Designing a nanobody against cfp10A

The target is the bacterial 9.5 kDa culture filtrate antigen cfp10A.

Target sequence: MSVTVSIPTIMRGLTGGEKRVQAEGATLSALIENLDANHPGLAERLLKDGKLNRFVNIYVDDEDVRFAGGLAAEVPEGASVTILPAVAGGAPDLR

Starting nanobody, numbered sequentially along its chain: EVQLVESGGGLVQAGGSLRLSCVASGITIENDAMAWYRQPPGNERDWVATIYKETTKYADSVKGRFTVSRDNAKNTLYLQMNSLEPEDTATYYCWDTTKFIWGQGTLVTVSS

Predicted complex (target, then binder):
């Protein structure tokens, strides 16, 4: 039931340095809640005012969730979820 | 204007100590996940330490030697670095994980 979530460098301080973590949830919103329960602080960085944060992009099996239902996007069993930075505020070298 | 300004870097002998400061202006950092990163010469920027609410976390390479803290009255994040090694040589950056803001960095050079 769990999926692998890839964590960008700029958020690894919230996962204790882990590049990949396991999470559960049939939708992106449920997955984010599960991520935050296990790694407190992640939801605040992934969401802003109840919407996906403009500074991150999230992919489920290489599909940008913004084109697949946003927070309601389905997360199939065994999917790979990737979180990437979209825009670095003032700092040019976020990789 | 919003900025994070690091200070306290410099040249230090192996085994020595330094305390880095990151003063925030234009924002309040009290409720944010604040972090230190470092970029060794010729390498990518790596996570060092994070403080969020009552929790601190550290990269394995610095555990037991480095301590992150903050003073909310001064709106300042600190990194106490003890038992420094040449491998700790890097530019150290303050990062506001909540607001996605980097400081400009402060250079730490550890010589043998």
């Amino acid at each position: 039931m769990s999926v692998t979530v890839s964590i960008p460098t700029i958020m690894r301080g919230l996962t204790g340095g882990e590049k990949r973590v396991q999470a559960e949830g049939a939708t992106l919103s449920a997955l984010i809640e599960n991520l935050d329960a296990n790694h407190p602080g992640l939801a605040e960085r992934l969401l802003k005012d109840g919407k996906l944060n403009r500074f991150v992009n999230i992919y489920v099996d290489d599909e940008d969730v913004r084109f697949a239902g946003g927070l309601a996007a389905e997360v199939p069993e065994g999917a790979s979820v990737t979180i990437l930075p979209a825009v670095a505020g003032g700092a040019p070298d976020l990789r | 204007e919003v900025q994070l300004v690091e200070s306290g870097g410099g040249l230090v002998q192996a085994g020595g100590s330094l305390r880095l400061s990151c003063v925030a202006s234009g924002i309040t950092i009290e409720n944010d996940a604040m972090a230190w990163y470092r970029q060794p010469p010729g390498n990518e920027r790596d996570w060092v330490a994070t403080i969020y609410k009552e929790t601190t976390k550290y990269a394995d390479s610095v555990k037991g030697r480095f301590t992150v803290s903050r003073d909310n009255a001064k709106n300042t994040l600190y990194l106490q670095m003890n038992s420094l090694e040449p491998e700790d040589t890097a530019t150290y950056y303050c990062w506001d994980t909540t607001k996605f803001i980097w400081g400009q960095g402060t250079l730490v050079t550890v010589s043998s």

All structures and binding outcomes here are computer predictions, and none has been measured.

Trial 1. D32S+Y52H, in CDR1 and CDR2, takes computed binding down from the starting design. The pair removes a negative charge and swaps a tyrosine for a smaller, more polar ring. Neither design has a reliable placement on the target, so contacts cannot explain the drop. The starting design remains the current lead.

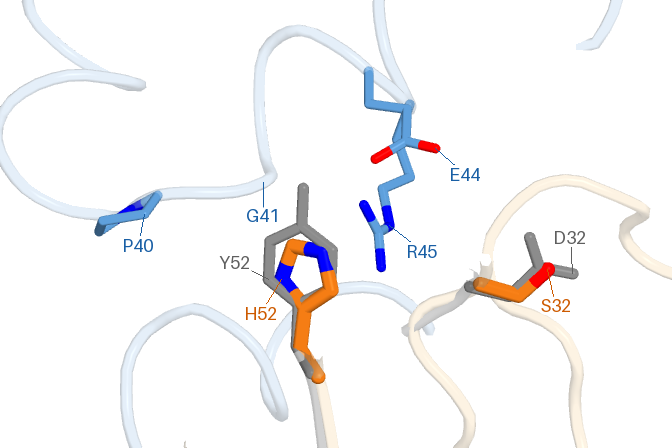
D32S+Y52H near target Pro40, Gly41, Glu44 and Arg45, with old side chains in gray, new ones in orange and target residues in blue. These views use one predicted model apiece and draw its polar contacts as dashes; the discussion ignores those that don't recur across predictions.

Trial 2. With T98P+I101F, both in CDR3, computed binding goes down. Proline restricts the loop's backbone and phenylalanine adds aromatic bulk, but the complex remains too uncertain to say which matters. The pair is dropped.

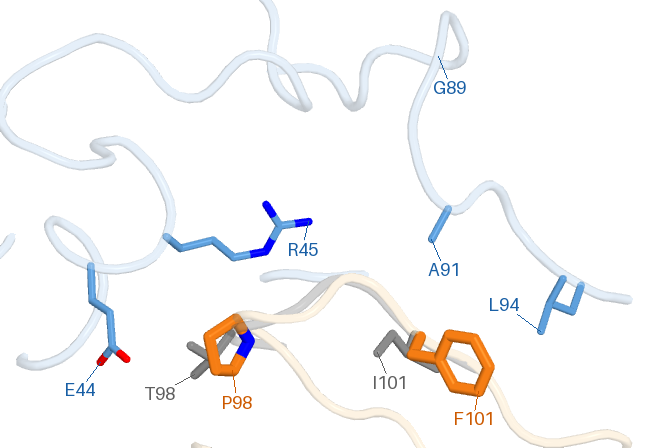
T98P+I101F with target Glu44, Arg45, Gly89, Ala91 and Leu94.

Trial 3. T97A lowers computed binding. This CDR3 mutation trims away threonine's hydroxyl and methyl groups, leaving less to offer a partner. There is no dependable arrangement from which to read a lost contact, and Thr97 stays.

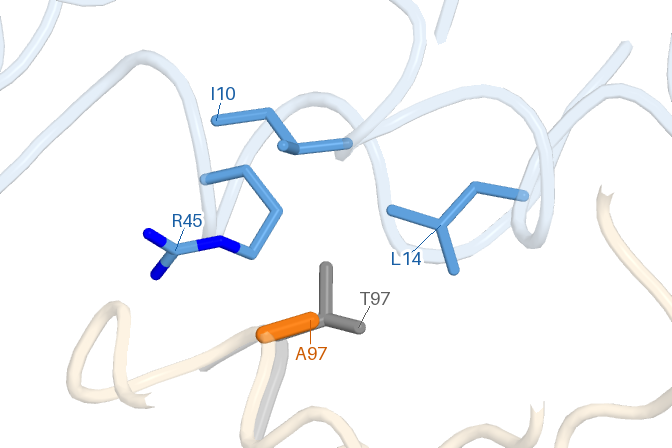
T97A with target Ile10, Leu14 and Arg45.

Trial 4. T97G also sends computed binding down, and is discarded. Glycine removes the side chain entirely and loosens the backbone. The placement is still unresolved, but the two results together suggest that binder position 97 benefits from some bulk.

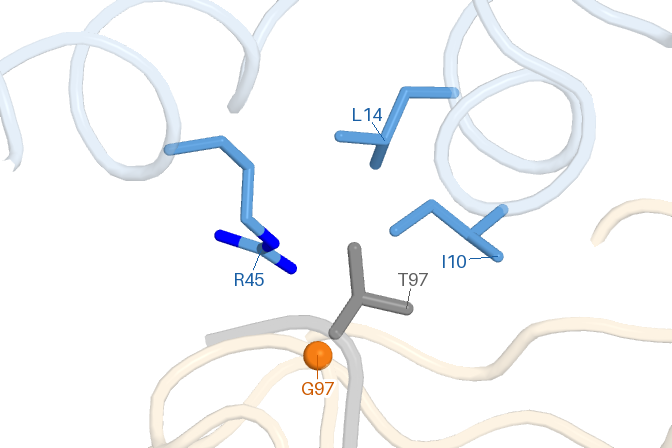
T97G with target Ile10, Leu14 and Arg45.

Trial 5. K57S+I101Q leaves computed binding about level. Ser57, in CDR2, only grazes target Gly13, while Gln101, in CDR3, finds no consistent partner. Neither polar replacement makes a substantial contact, and the starting design is still the current lead.

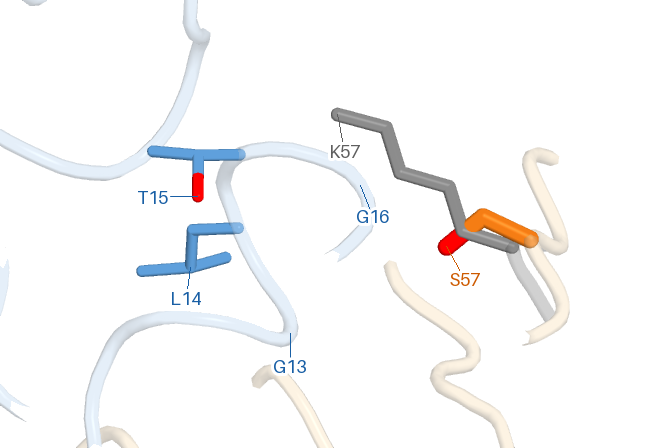
K57S with target Gly13, Leu14, Thr15 and Gly16.

Trial 6. W95Y, at the base of CDR3, brings computed binding up. The tryptophan version has no trustworthy placement, whereas Tyr95 rests against target Ile10. An aromatic ring suits this branched hydrophobic side chain, and tyrosine may fit where the wider tryptophan does not. This design becomes the current lead.

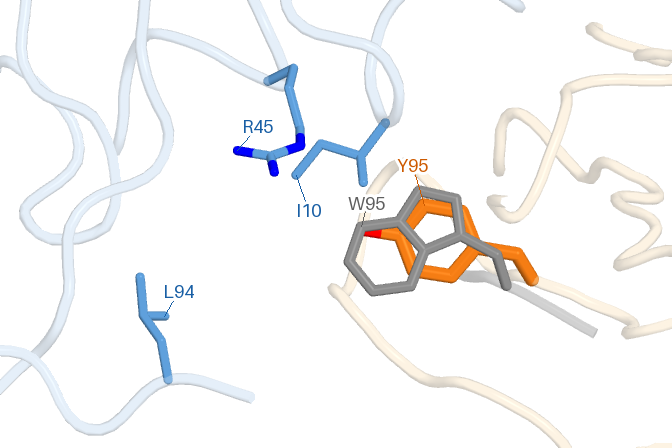
W95Y with target Ile10, Arg45 and Leu94.

Trial 7. T97A, now on the Tyr95 background, makes computed binding go down sharply. In the current lead, Thr97 lies against target Leu14 and its backbone hydrogen bonds to target Arg45. With alanine, the model can no longer place the binder reliably. Alanine has the same backbone groups, so the likelier cause is lost side-chain contact with Leu14. Thr97 is retained.

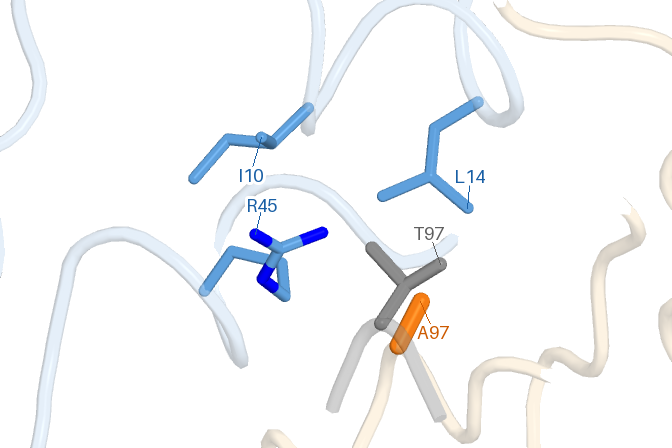
T97A with target Ile10, Leu14 and Arg45.

Trial 8. Computed binding goes down steeply with F100W, in CDR3. The binder's Phe100 sits against target Arg45, Asn53 and Phe55, where a flat ring can meet both an arginine and another aromatic. With tryptophan, the whole arrangement becomes uncertain. The larger ring may be hard to accommodate, though no clash can be identified. Phe100 stays.

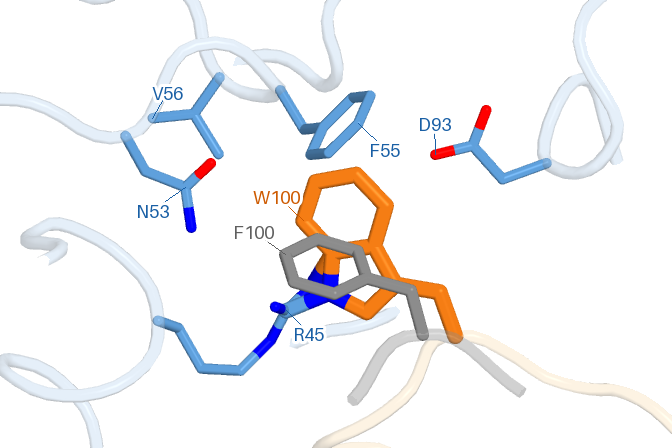
F100W with target Arg45, Asn53, Phe55, Val56 and Asp93.

Trial 9. T98H raises computed binding. Thr98, in CDR3, merely brushes target Glu44, while His98 lies against Glu44 and Arg45 and hydrogen bonds to the backbone of target Gly41. The ring probably helps by reaching farther and bringing both surface and a polar group. The gain comes even though binder Asp32 now sits close to Glu44, an unfavorable pairing of negative charges. His98 joins Tyr95 in the current lead.

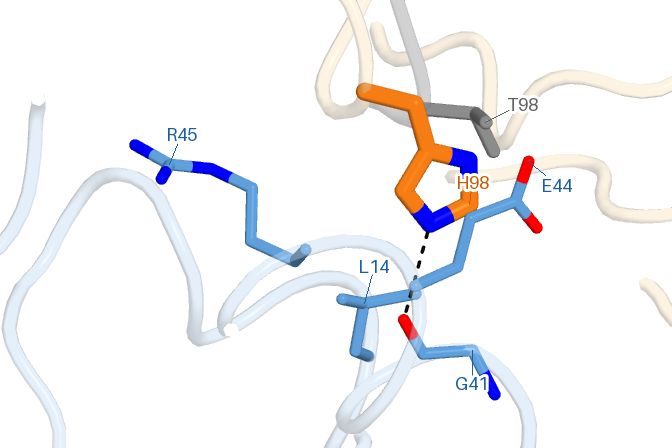
T98H with target Leu14, Gly41, Glu44 and Arg45.

Trial 10. With T97I, computed binding goes up by a wide margin. Ile97 keeps threonine's contact with target Leu14 and its backbone hydrogen bond to Arg45, and now also presses against Gly13 and Arg45. Isoleucine is branched like threonine but larger and nonpolar, so it plausibly fills this patch more completely. That reading also fits the declines with alanine and glycine. Binder Lys57 loses its contact with target Gly16, evidently an affordable cost. Ile97 is carried forward.

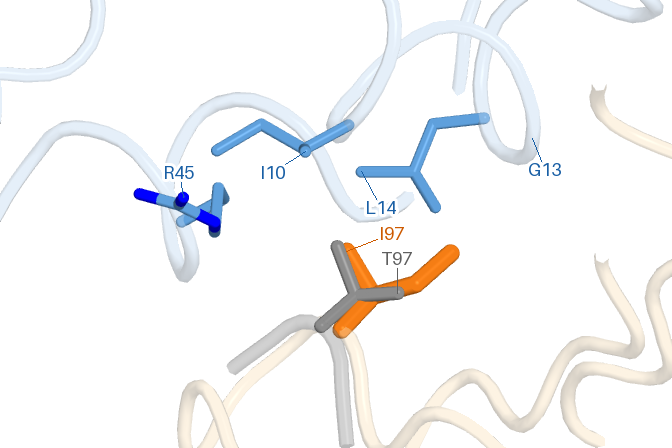
T97I with target Ile10, Gly13, Leu14 and Arg45.

Trial 11. T50I+Y52H, both in CDR2, drives computed binding far down. In the current lead, Thr50 touches target Gly13 and hydrogen bonds to its backbone, while Tyr52 covers target Pro40 and Gly41. The variant has no credible placement. Isoleucine lacks threonine's hydroxyl and histidine offers a smaller ring, so either mutation could be responsible. Neither is kept.

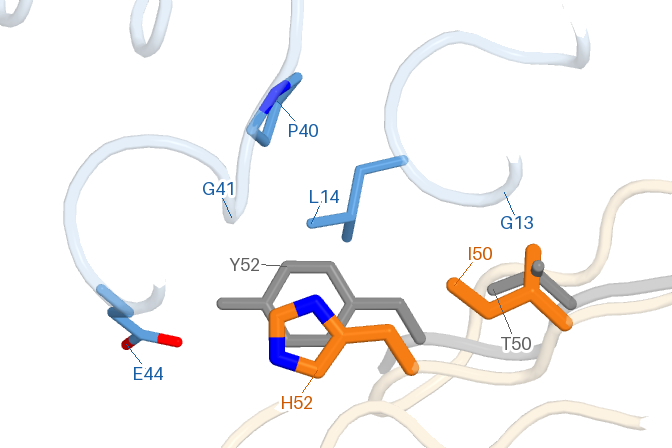
T50I+Y52H with target Gly13, Leu14, Pro40, Gly41 and Glu44.

Trial 12. F100W, applied to the current lead with His98 and Ile97, takes computed binding down. This time the binder stays in place. Trp100 still meets target Arg45 and Phe55 but lacks phenylalanine's contact with Asn53. In both backgrounds, then, the bigger ring seems the poorer fit, and it is set aside.

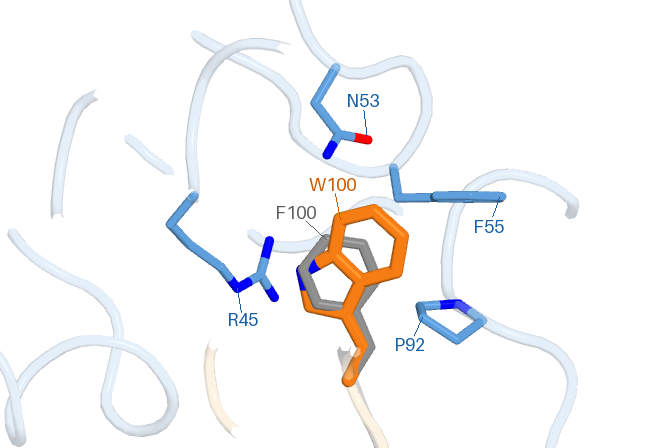
F100W with target Arg45, Asn53, Phe55 and Pro92.

Trial 13. Computed binding goes up with H98F+F100E. Phe98 lies against target Gly41 and Glu44 and makes a backbone hydrogen bond to target Lys48, giving up histidine's bond to Gly41 and contact with Arg45. Glu100 leaves target Phe55 but stays against Arg45, forming a salt bridge with it and a hydrogen bond with Asn53. Elsewhere, binder Tyr95 gains a hydrogen bond to Arg45, and binder Asp32 is no longer close to Glu44. A carboxylate is a natural partner for arginine, but the credit cannot be divided between the two mutations. Both enter the current lead.

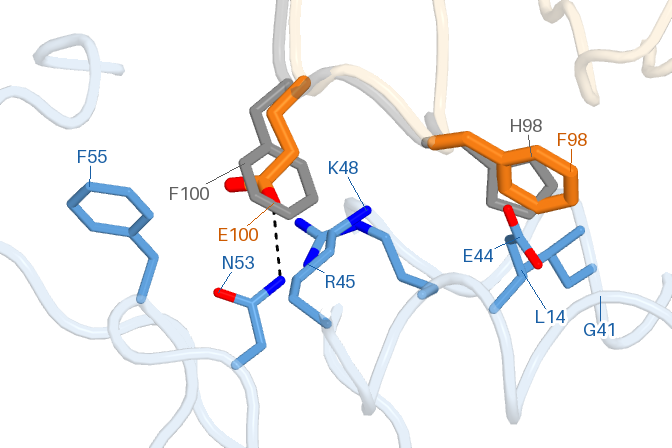
H98F+F100E with target Leu14, Gly41, Glu44, Arg45, Lys48, Asn53 and Phe55.

Trial 14. Y95M sends computed binding down a long way. Tyr95 both rests on target Ile10 and hydrogen bonds to Arg45, whereas the flexible Met95 only skims Ile10 and has no hydroxyl. The effects spread: binder Trp47 loses target Arg12, Ile97 loses side-chain contact with Arg45, and Phe98 loses its bond to Lys48. New contacts, including one from binder Glu100 to Ile10, do not compensate. Tyrosine appears to hold its neighbors in position, and it stays.

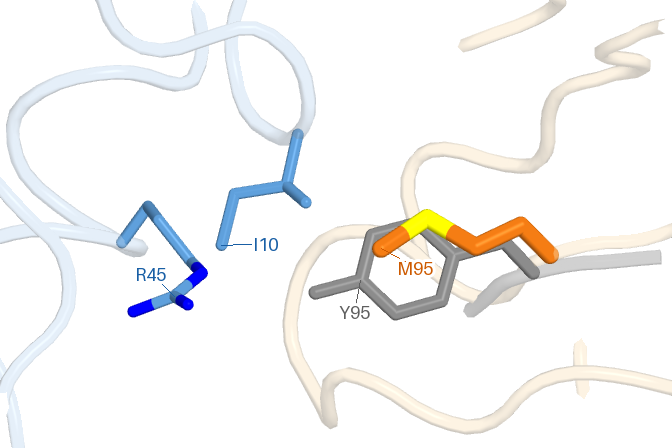
Y95M with target Ile10 and Arg45.

Trial 15. For Y95T+E100L, computed binding goes down heavily. Thr95 still touches target Ile10, and Leu100 touches Ile10 and Arg45, but the hydrogen bond and salt bridge to Arg45 are gone, as is the bond to Asn53. The binder shifts, with Ile97 losing Arg45 while Phe98 picks up a backbone bond to it. Nonpolar contact seems a poor substitute for the lost polar network, although the two mutations cannot be judged separately. The current lead stands.

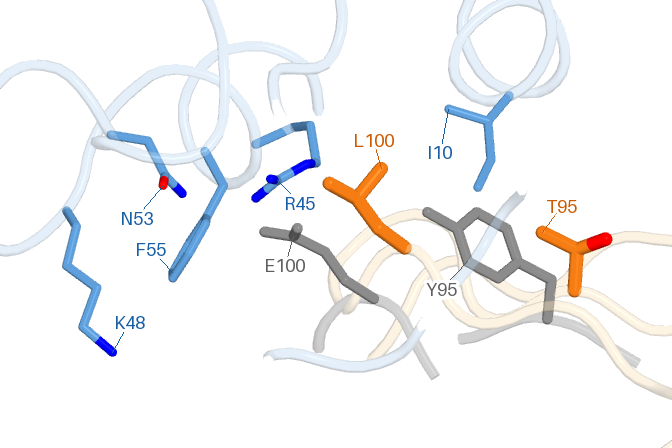
Y95T+E100L with target Ile10, Arg45, Lys48, Asn53 and Phe55.

Trial 16. I97D+E100F produces a large fall in computed binding. Asp97 keeps the backbone hydrogen bond to target Arg45 and adds a salt bridge, but gives up isoleucine's close fit against Gly13, Leu14 and Arg45. Phe100 returns to Arg45 and Phe55 without glutamate's polar bonds. In the binder's framework, Tyr37 loses target Thr9 and Trp47 loses Arg12, while Trp102 gains Ile10. The salt bridge has effectively moved from position 100 to 97, perhaps putting a charge where the target prefers a hydrophobic group. With neither mutation isolated, that remains an inference. The pair is dropped.

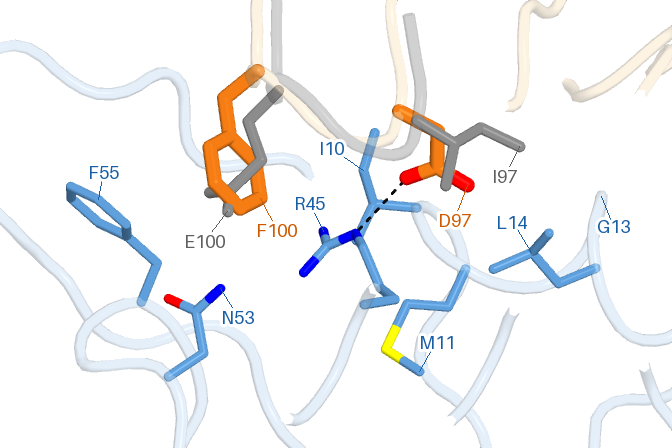
I97D+E100F with target Ile10, Met11, Gly13, Leu14, Arg45, Asn53 and Phe55.

Trial 17. With Y52G, computed binding goes down markedly. The CDR2 ring that covers target Pro40 and Gly41 is gone, and Gly52 has no lasting contact. Binder Ile97 also loses side-chain contact with Gly13 and Arg45, and Tyr37 no longer rests against Ile10, although Phe98 gains Leu14 and Arg45. Proline and glycine present a good surface for an aromatic ring, and this one seems to steady the wider interface. Tyr52 is kept.

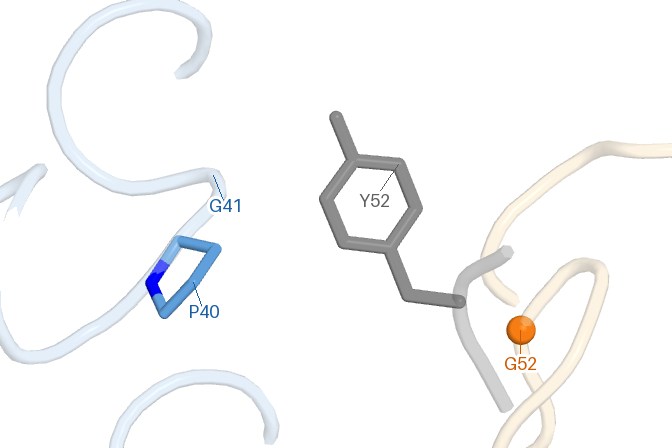
Y52G with target Pro40 and Gly41.

The best design overall comes from trial 13 and carries W95Y+T97I+T98F+F100E, all in CDR3. Its computed binding is far above that of the starting design, and its interface is predicted with confidence.

Final nanobody: EVQLVESGGGLVQAGGSLRLSCVASGITIENDAMAWYRQPPGNERDWVATIYKETTKYADSVKGRFTVSRDNAKNTLYLQMNSLEPEDTATYYCYDIFKEIWGQGTLVTVSS

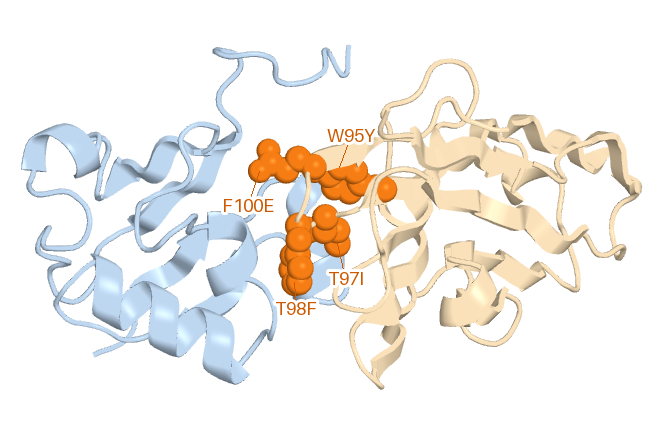
The final complex, with the target in pale blue, the binder in pale orange and side chains that differ from the start as orange spheres.

The predictions favor a binder that covers the target's helical stretch from Thr9 to Leu14 while surrounding Arg45. Position 95 does best with tyrosine, whose ring meets Ile10 and whose hydroxyl can reach Arg45. Position 97 favors a branched hydrophobic side chain, isoleucine here, against Gly13 and Leu14. At position 98, a ring beside target Gly41 and Glu44 is preferred to threonine. Position 100 does well with glutamate facing target Arg45 and Asn53, though that gain is seen only together with Phe98.

In CDR2, the predictions favor keeping Tyr52 over target Pro40 and Gly41, while Thr50 and Lys57 hydrogen bond to the backbones of Gly13 and Leu14. The binder's framework contributes too, though its residues are never varied: Tyr37 engages target Thr9 and Ile10, Trp47 lies along Arg12, Gly13, Gly16 and Gly17, and Trp102 touches Pro92.

The changes to avoid, by these predictions, are shrinking position 97, removing the ring at 52, putting methionine at 95, and using tryptophan at 95 or 100. Aspartate at 97, isoleucine at 50, histidine at 52, threonine at 95 and leucine at 100 are suspect, but appear only in paired mutations. A salt bridge to Arg45 does not guarantee better computed binding, and the favored design makes one while keeping its hydrophobic contacts with Ile10 and Leu14.